# Designing an antibody Fv against LptA

The target is the lipopolysaccharide export system protein LptA from Psychromonas: MKKIKIGLISSALLFSLSAWALESDYVKPIHVSSISQHAKMKNNSITFVDDVLLTQGSIIIKADKLIVTRTAQPNHEQMLAKGNVATFYQTQEDGRPFNAQANSIHYDVAKSKITLTGNAQVKQLDSRINGAKIIYYLNTEELIVMSDKNNEKRVKTVFLPAQFEKNNNKPNSTKEK

The starting Fv, with heavy chain (HC) and light chain (LC) each numbered sequentially: VH: QVQLQESGPGLVKPSETLSLTCTVSGSSISTAVWHWVRQPPGKGLEGLGVIYRSGEIGYNSALMSRVTISKDNSKSQVSLKMSSLTAADTAVYYCARYDPHDPSAVWGQGTTVTVSS VL: DIQMTQSPSSLSASLGDRVTISCSASQGDYYNINWYQQKPDGTVKLLIYYVFRRASGVPSRFSGSGSGTDYTLTISSLQPEDIATYYCQQYYSSPYTFGGGTKLEIK

The two are predicted to dock like this:
Amino acid sequence: MKKIKIGLISSALLFSLSAWALESDYVKPIHVSSISQHAKMKNNSITFVDDVLLTQGSIIIKADKLIVTRTAQPNHEQMLAKGNVATFYQTQEDGRPFNAQANSIHYDVAKSKITLTGNAQVKQLDSRINGAKIIYYLNTEELIVMSDKNNEKRVKTVFLPAQFEKNNNKPNSTKEK
Amino acid sequence: QVQLQESGPGLVKPSETLSLTCTVSGSSISTAVWHWVRQPPGKGLEGLGVIYRSGEIGYNSALMSRVTISKDNSKSQVSLKMSSLTAADTAVYYCARYDPHDPSAVWGQGTTVTVSS
Amino acid sequence: DIQMTQSPSSLSASLGDRVTISCSASQGDYYNINWYQQKPDGTVKLLIYYVFRRASGVPSRFSGSGSGTDYTLTISSLQPEDIATYYCQQYYSSPYTFGGGTKLEIK
Repeated sequence: MKKIKIGLISSALLFSLSAWALESDYVKPIHVSSISQHAKMKNNSITFVDDVLLTQGSIIIKADKLIVTRTAQPNHEQMLAKGNVATFYQTQEDGRPFNAQANSIHYDVAKSKITLTGNAQVKQLDSRINGAKIIYYLNTEELIVMSDKNNEKRVKTVFLPAQFEKNNNKPNSTKEK
Repeated sequence: QVQLQESGPGLVKPSETLSLTCTVSGSSISTAVWHWVRQPPGKGLEGLGVIYRSGEIGYNSALMSRVTISKDNSKSQVSLKMSSLTAADTAVYYCARYDPHDPSAVWGQGTTVTVSS
Repeated sequence: DIQMTQSPSSLSASLGDRVTISCSASQGDYYNINWYQQKPDGTVKLLIYYVFRRASGVPSRFSGSGSGTDYTLTISSLQPEDIATYYCQQYYSSPYTFGGGTKLEIK
């Protein structure tokens, strides 16, 4: 007894043109979830409480509380994440992981600006940077690190010796055409 | 569709240098992050290093004195060199692609390298 | 380098069982934990990324959880095709390191 089985192989080949400038995290939709939320109509704000998760492309913010405030202008939301501690993750354009934490993380959507306040720490590969306030620009990936003038705290950076020897002792193997 | 194919000598003598190539189709080398991983017989996966889009490299610290990772965009190739081979370097060697904008990973089929006199 | 400690090293379970595999990082709060499945033929596939997100095409019986240094892969109802070795991986800090693996077999 022979069974002839005709397999229908359906492959949907989605051919997308590369537009990596438009694929950046900061232009993607922002999604927020939490256990509970409160709207304050007078302030044009929504407060998300407990197990707050914000995502935008590869960006992940986790916090105990997130306050989202709208302005009169579209795409000008202000977002304030708070926790003990609040955390920020991103895969940067180079592919490197970027991790940060602070008591407060402020996201100015229009300016693509992340401000970390209160025991702020940033980690990128083996490098670690501490400050009273750290500003990170999503579009340029620039960091500005500020000390606490009033408390005499100093900016601390931790470098591992192998990190420096690795860069000095091995040639960069990338060839440019 | 992205495809990765590792190639190399199969059998190598101790003290020699291993040279492996990962040939990439369906993707530009410059748009992704590339990882070399090995697996000795009967053992787990061991990362050897990663090369980022900028060309910066993160090596496994235990192996960094012997390992060099490079890429050549014009040849669509990612390469691994490992010097001073011993029998402990016998393994299946994989290359893998990570996309920084779409957290996905594509692995090659692996190539077996045996280090024997 | 960040060490990933994975347990158990091997596991035998019956079809339909809930299976739990644990992974612990040596330091830090990490949100970038991947879980991989390696089939007996050596084929490696991404199951879970960002601790809890299923990769495309991964069945819903697979889930990830955890925070801080402790992470878990769960298979809610074991299927025959789940015979494999499972690895966790951190990718917060270079070099990206793997757990020792968990070999899963069906009783």

All structures and binding effects here are computational predictions, not experimental measurements.

## CDR-H2 and the light-chain loops

Does HC Gly58→Trp improve complementarity with the target? Yes, predicted binding improves. Glycine makes no steady contact from this CDR-H2 position, whereas tryptophan packs against target Leu125, Asp126 and Gln163 and hydrogen-bonds to Asp126. The pose shifts, and nearby HC backbone gains hydrogen bonds to target Gln163, Asn167 and Lys170. The large ring probably fills unused space. This variant becomes the template, the best design so far, on which the next trial builds.

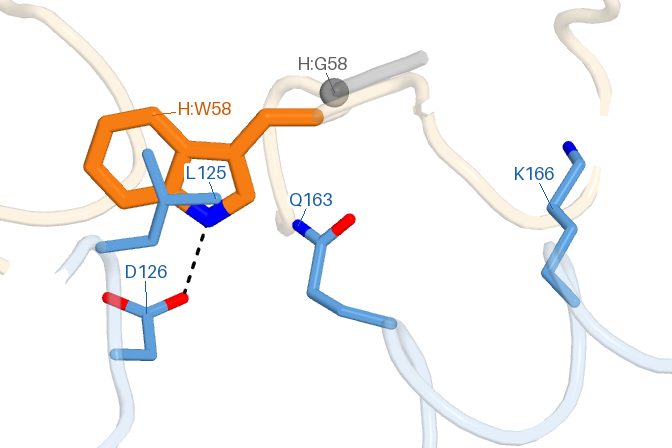
HC Gly58→Trp near target Leu125, Asp126 and Gln163, with the old side chain gray, the new one orange and target residues blue. Here and below, any dashes link polar atoms that lie close in one sampled model; only those that persist from model to model count as bonds in the text.

What is the expected affinity change for LC Tyr91→Ser? A decrease. This CDR-L3 tyrosine rests against target Tyr89 and Pro97, while serine only grazes Pro97, and HC Trp58 loses its packing too. Serine seems too small to cover these two rings, so tyrosine stays.

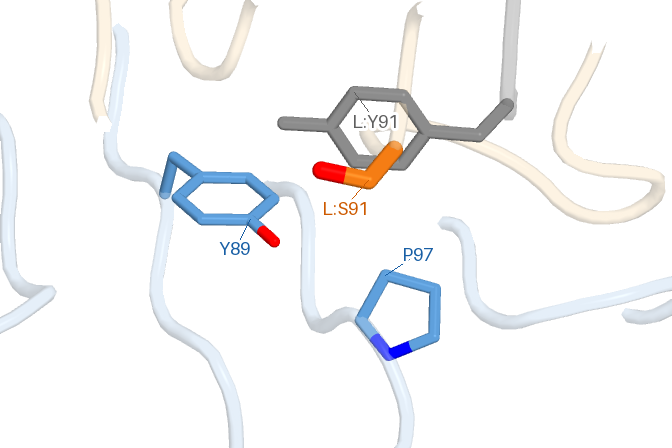
LC Tyr91→Ser beside target Tyr89 and Pro97.

Is the target predicted to be bound better with LC Asn32→Tyr? No, far worse. Both side chains pack against target Tyr89 from CDR-L1, but the pose moves and HC Arg53 loses its salt bridge to target Glu93. The added bulk may displace the binder, and the mutation is dropped.

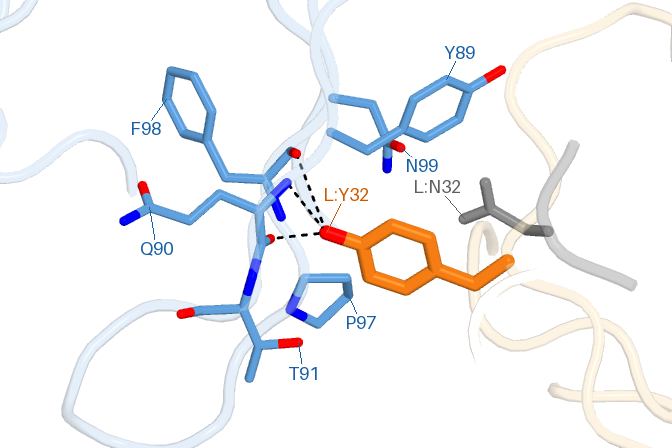
LC Asn32→Tyr near target Tyr89, Pro97 and Asn99.

## Around the target's Glu93 loop

Claim: the HC His101→Lys variant is a better binder than the template. Agree or disagree? Agree, it is predicted to bind better. In CDR-H3, histidine hydrogen-bonds to target Glu93, while lysine forms salt bridges with both Glu93 and Asp25. A long, positive side chain plausibly suits this acidic patch. The pose shifts, giving up some CDR-H2 contacts but pairing HC Arg53 with target Glu23 and adding a hydrogen bond from LC Tyr91 to target Tyr89. The template now carries HC Trp58 and Lys101.

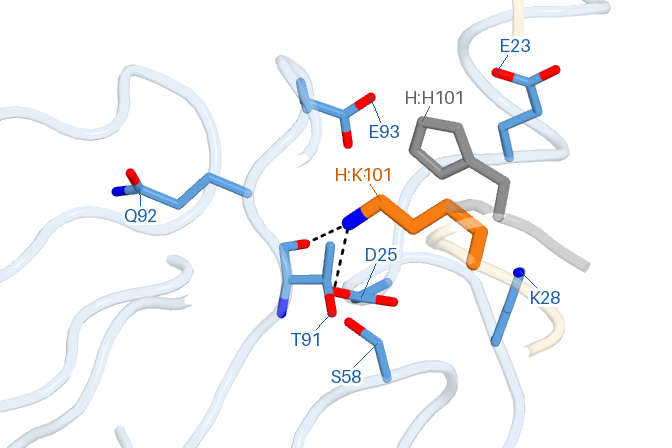
HC His101→Lys near target Glu23, Asp25 and Glu93.

Following LC Tyr96→Phe, how does the binder compare with the template? It is predicted to bind worse. Either ring makes only glancing contact with target Pro97 and Leu125, so direct contacts do not explain the result. Removing this CDR-L3 hydroxyl may act indirectly, since the pose shifts and LC Tyr91 loses its hydrogen bond to target Tyr89 and its packing on Pro97. Tyrosine is retained.

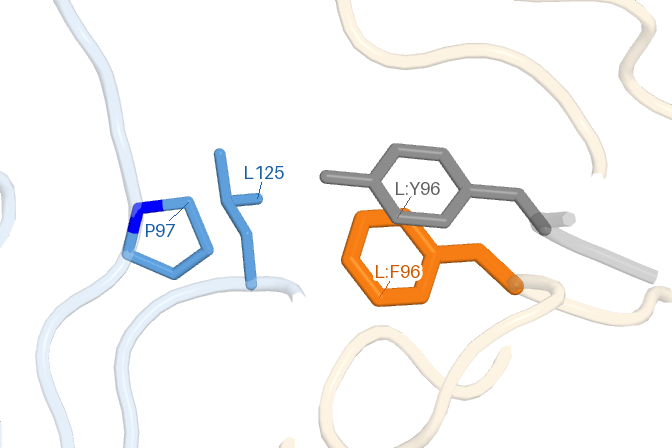
LC Tyr96→Phe beside target Pro97 and Leu125.

Is the HC Arg53→His variant a stronger binder? No, it is predicted to be much weaker. This CDR-H2 arginine forms a salt bridge with target Glu23, hydrogen-bonds to the Glu93 backbone and uses its own backbone to hold Asp94. Histidine keeps the Glu93 bond and some packing on Asp94 but loses the rest. Being shorter and mostly neutral, it is probably a poor match for these acids. The template is unchanged.

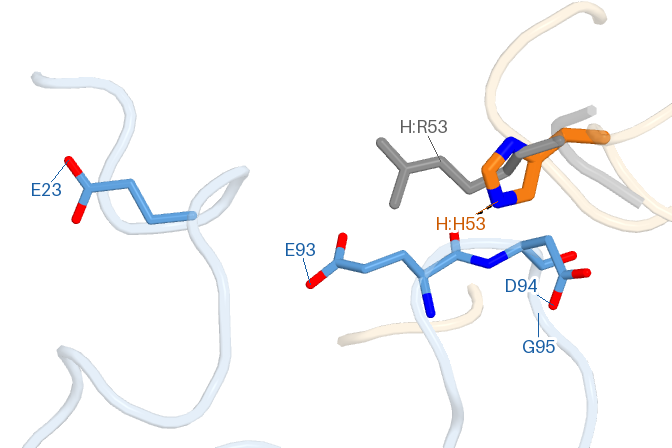
HC Arg53→His near target Glu23, Glu93 and Asp94.

## The strands facing the light chain

Does LC Asn32→Trp improve complementarity at the interface? No, predicted binding worsens sharply. In the current template, asparagine hydrogen-bonds to target Asn99. Tryptophan trades this for packing on target Tyr89, and in the altered pose LC Tyr50 loses its own contact with that ring. Both aromatic replacements fare badly, suggesting that this site suits a small polar residue. Asparagine stays.

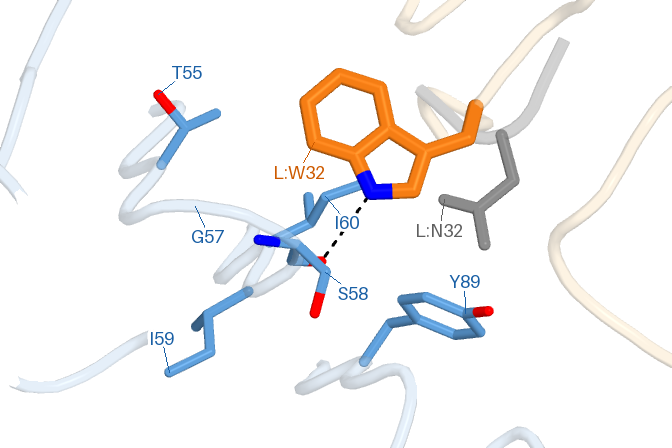
LC Asn32→Trp near target Ser58, Ile60 and Tyr89, with the old binder laid onto the new pose.

What affinity change is expected for LC Tyr91→Ser, now that HC Lys101 is present? A large decrease. Tyrosine here both packs on and hydrogen-bonds to target Tyr89, and serine again only brushes Pro97. The pose shifts, breaking LC hydrogen bonds to target Asn99 and Lys123. The penalty may be greater because this tyrosine has more to lose. The mutation is again discarded.

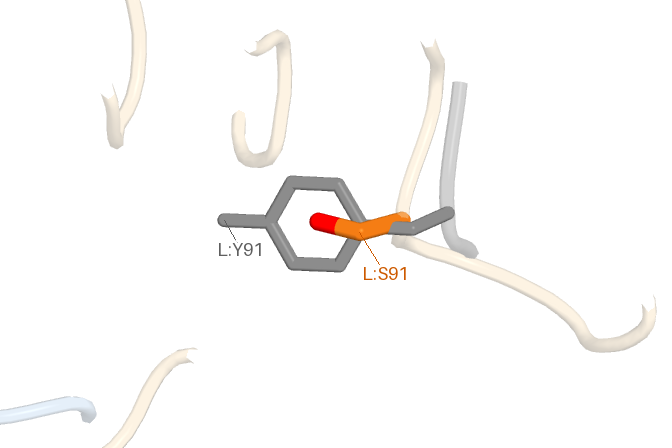
LC Tyr91→Ser with the old binder laid onto the new pose, where no target residue is close enough to be drawn.

Does the binder bind better with LC Ser93→Gly? No, the prediction is worse. Serine only skims target Lys123 and Asp126, and glycine has no steady contact. Yet the neighboring LC Tyr91 loses its hold on target Tyr89, and LC Tyr92 loses its backbone bond to Lys123. Glycine's flexibility may loosen CDR-L3, so serine remains.

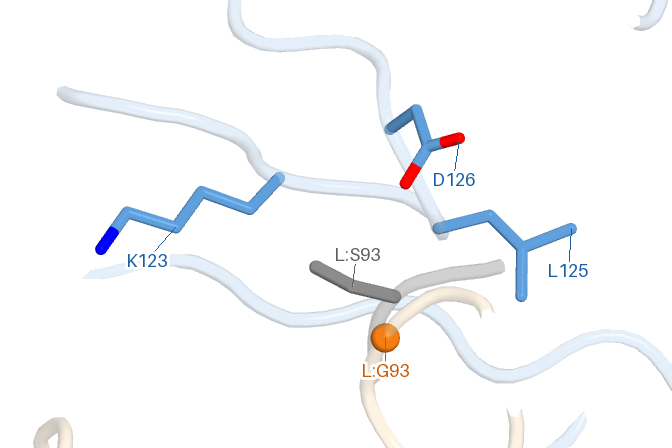
LC Ser93→Gly near target Lys123, Leu125 and Asp126.

## The light-chain aromatics and their neighbors

Claim: the variant with LC Tyr30→Phe, Tyr91→Ser and Tyr92→Phe is a better binder than the template. Agree or disagree? Disagree; it is predicted to bind worse. LC Phe30 still packs on target Asn99, Ala100 and Lys123 but loses contact with Gln101 and the hydrogen bond to Gln121. LC Phe92 packs on target Asn99 and Lys123 in place of a backbone bond to Lys123, and LC Ser91 makes no steady contact. Serine is the likeliest cause, given its effect alone, though this trial cannot separate the three. The set is not adopted.

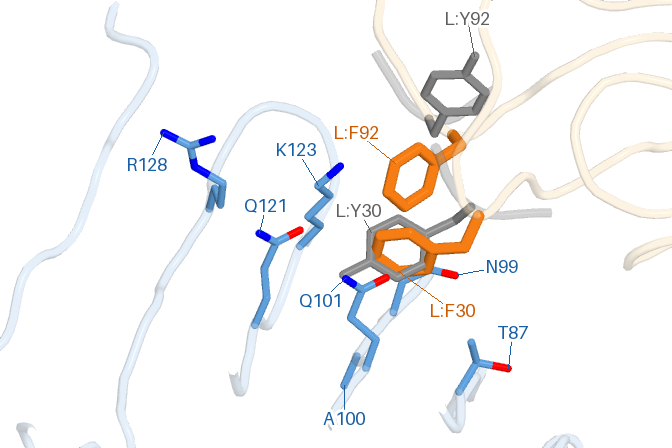
LC Tyr30→Phe and Tyr92→Phe near target Asn99, Gln101, Gln121 and Lys123.

Following HC Ile57→Asn, LC Tyr31→Ser and LC Ser93→Tyr, how does the binder compare with the template? It is predicted to bind far worse. In the template, HC Ile57 packs on target Asn168, LC Tyr31 packs on Lys62, and LC Ser93 lightly touches Lys123 and Asp126. The variant cannot be placed reliably on the target, so its contacts are unknown and no single mutation can be blamed. None is kept.

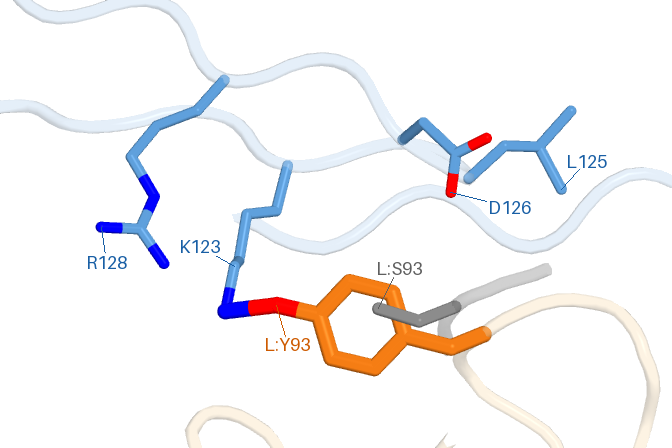
LC Ser93→Tyr near target Lys123, Asp126 and Arg128.

Is the LC Tyr91→Asp variant a stronger binder? No, it is expected to be far weaker. Aspartate makes only slight contact with target Tyr89 and Pro97, replacing both packing and a hydrogen bond. A short, charged group probably suits these uncharged rings poorly. Although LC Tyr50 gains contacts as the pose moves, the template stands.

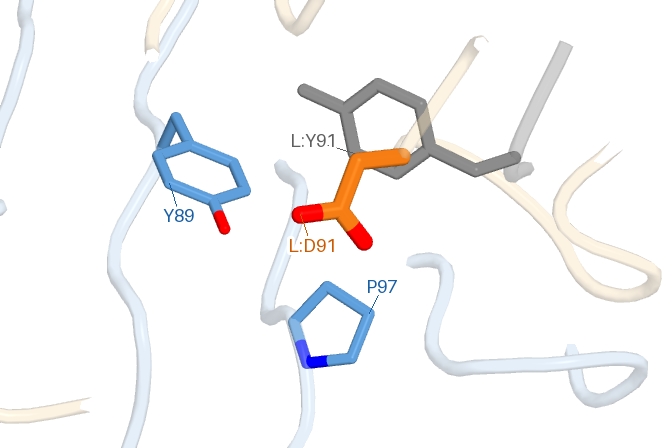
LC Tyr91→Asp beside target Tyr89 and Pro97.

Does LC Tyr91→Phe improve complementarity with the target? No, predicted binding worsens greatly. Phenylalanine lacks only the hydroxyl, yet it loses both the hydrogen bond and the packing with target Tyr89 and hardly reaches Pro97 in the shifted pose. Taken with serine and aspartate, this suggests that the site needs ring and hydroxyl together. Tyrosine is retained.

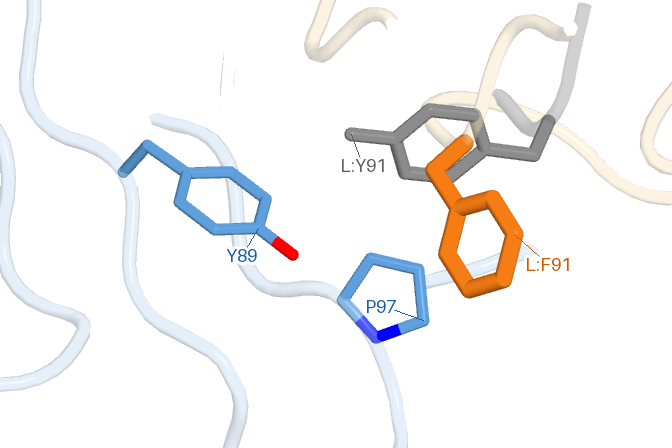
LC Tyr91→Phe beside target Tyr89 and Pro97.

What is the expected affinity change for LC Tyr30→Phe, Arg53→Ile and Tyr92→Phe together? An increase. In CDR-L2, LC Arg53 packs only on target Ile60, whereas isoleucine also reaches target Leu53, a plausible match of nonpolar surfaces. LC Phe30 gives up the hydrogen bond to target Gln121 but keeps its packing, and LC Phe92 keeps the backbone bond to Lys123. The gain comes despite a pose shift that costs the salt bridges from HC Arg53 to target Glu23 and from HC Lys101 to Glu93. No trial isolates any of the three mutations, and they enter the template as a group.

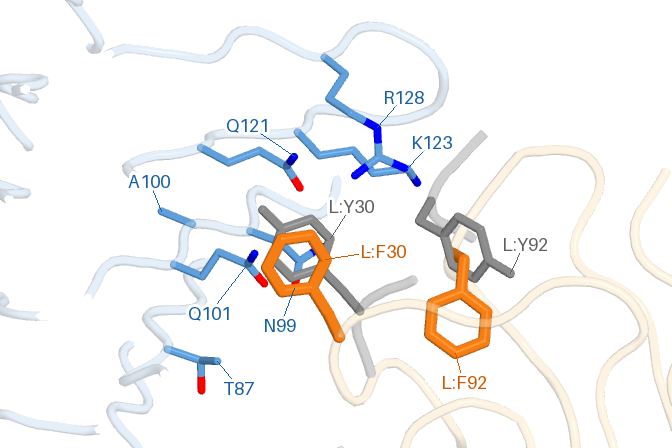
LC Tyr30→Phe and Tyr92→Phe near target Asn99, Ala100, Gln101 and Lys123.

## The interface as a whole

The best design combines HC Gly58→Trp and His101→Lys with LC Tyr30→Phe, Arg53→Ile and Tyr92→Phe. It has a confidently modelled interface and is predicted to bind far better than the starting Fv.

Its sequence is: VH: QVQLQESGPGLVKPSETLSLTCTVSGSSISTAVWHWVRQPPGKGLEGLGVIYRSGEIWYNSALMSRVTISKDNSKSQVSLKMSSLTAADTAVYYCARYDPKDPSAVWGQGTTVTVSS VL: DIQMTQSPSSLSASLGDRVTISCSASQGDFYNINWYQQKPDGTVKLLIYYVFIRASGVPSRFSGSGSGTDYTLTISSLQPEDIATYYCQQYFSSPYTFGGGTKLEIK

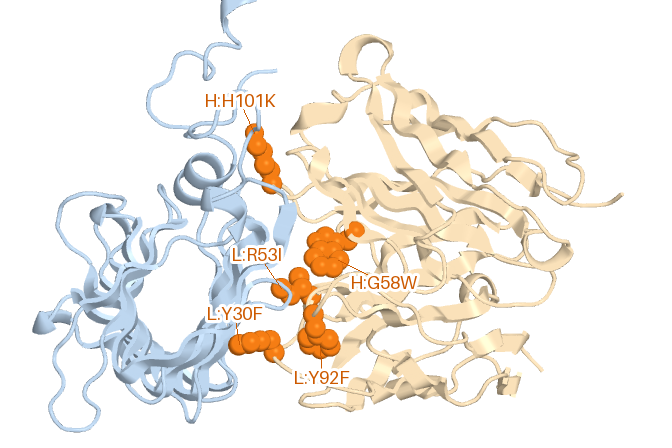
The final complex, with the target pale blue, the binder pale orange and side chains that differ from the start as orange spheres.

On the heavy chain, the predictions favor arginine at position 53, which together with HC Tyr52, Ser54 and Glu56 holds the target's Glu93 to Arg96 segment. They also favor lysine at HC 101 and tryptophan at HC 58, though the contacts that accompanied those gains do not persist. In the final model, Lys101 has only a backbone bond to target Lys28, and Trp58 is not among the steady contacts.

On the light chain, they favor tyrosine at 91 against target Tyr89 and Pro97, with a small polar asparagine at 32 bonding to target Asn99. Isoleucine at LC 53, facing target Leu53 and Ile60, is favored in combination with phenylalanines at LC 30 and 92 near target Lys123.

The predictions argue against bulky aromatics at LC 32, histidine at HC 53, and serine, aspartate or even phenylalanine at LC 91. They also favor keeping LC Ser93 and Tyr96, where small changes that lose little direct contact still unsettle neighboring interactions.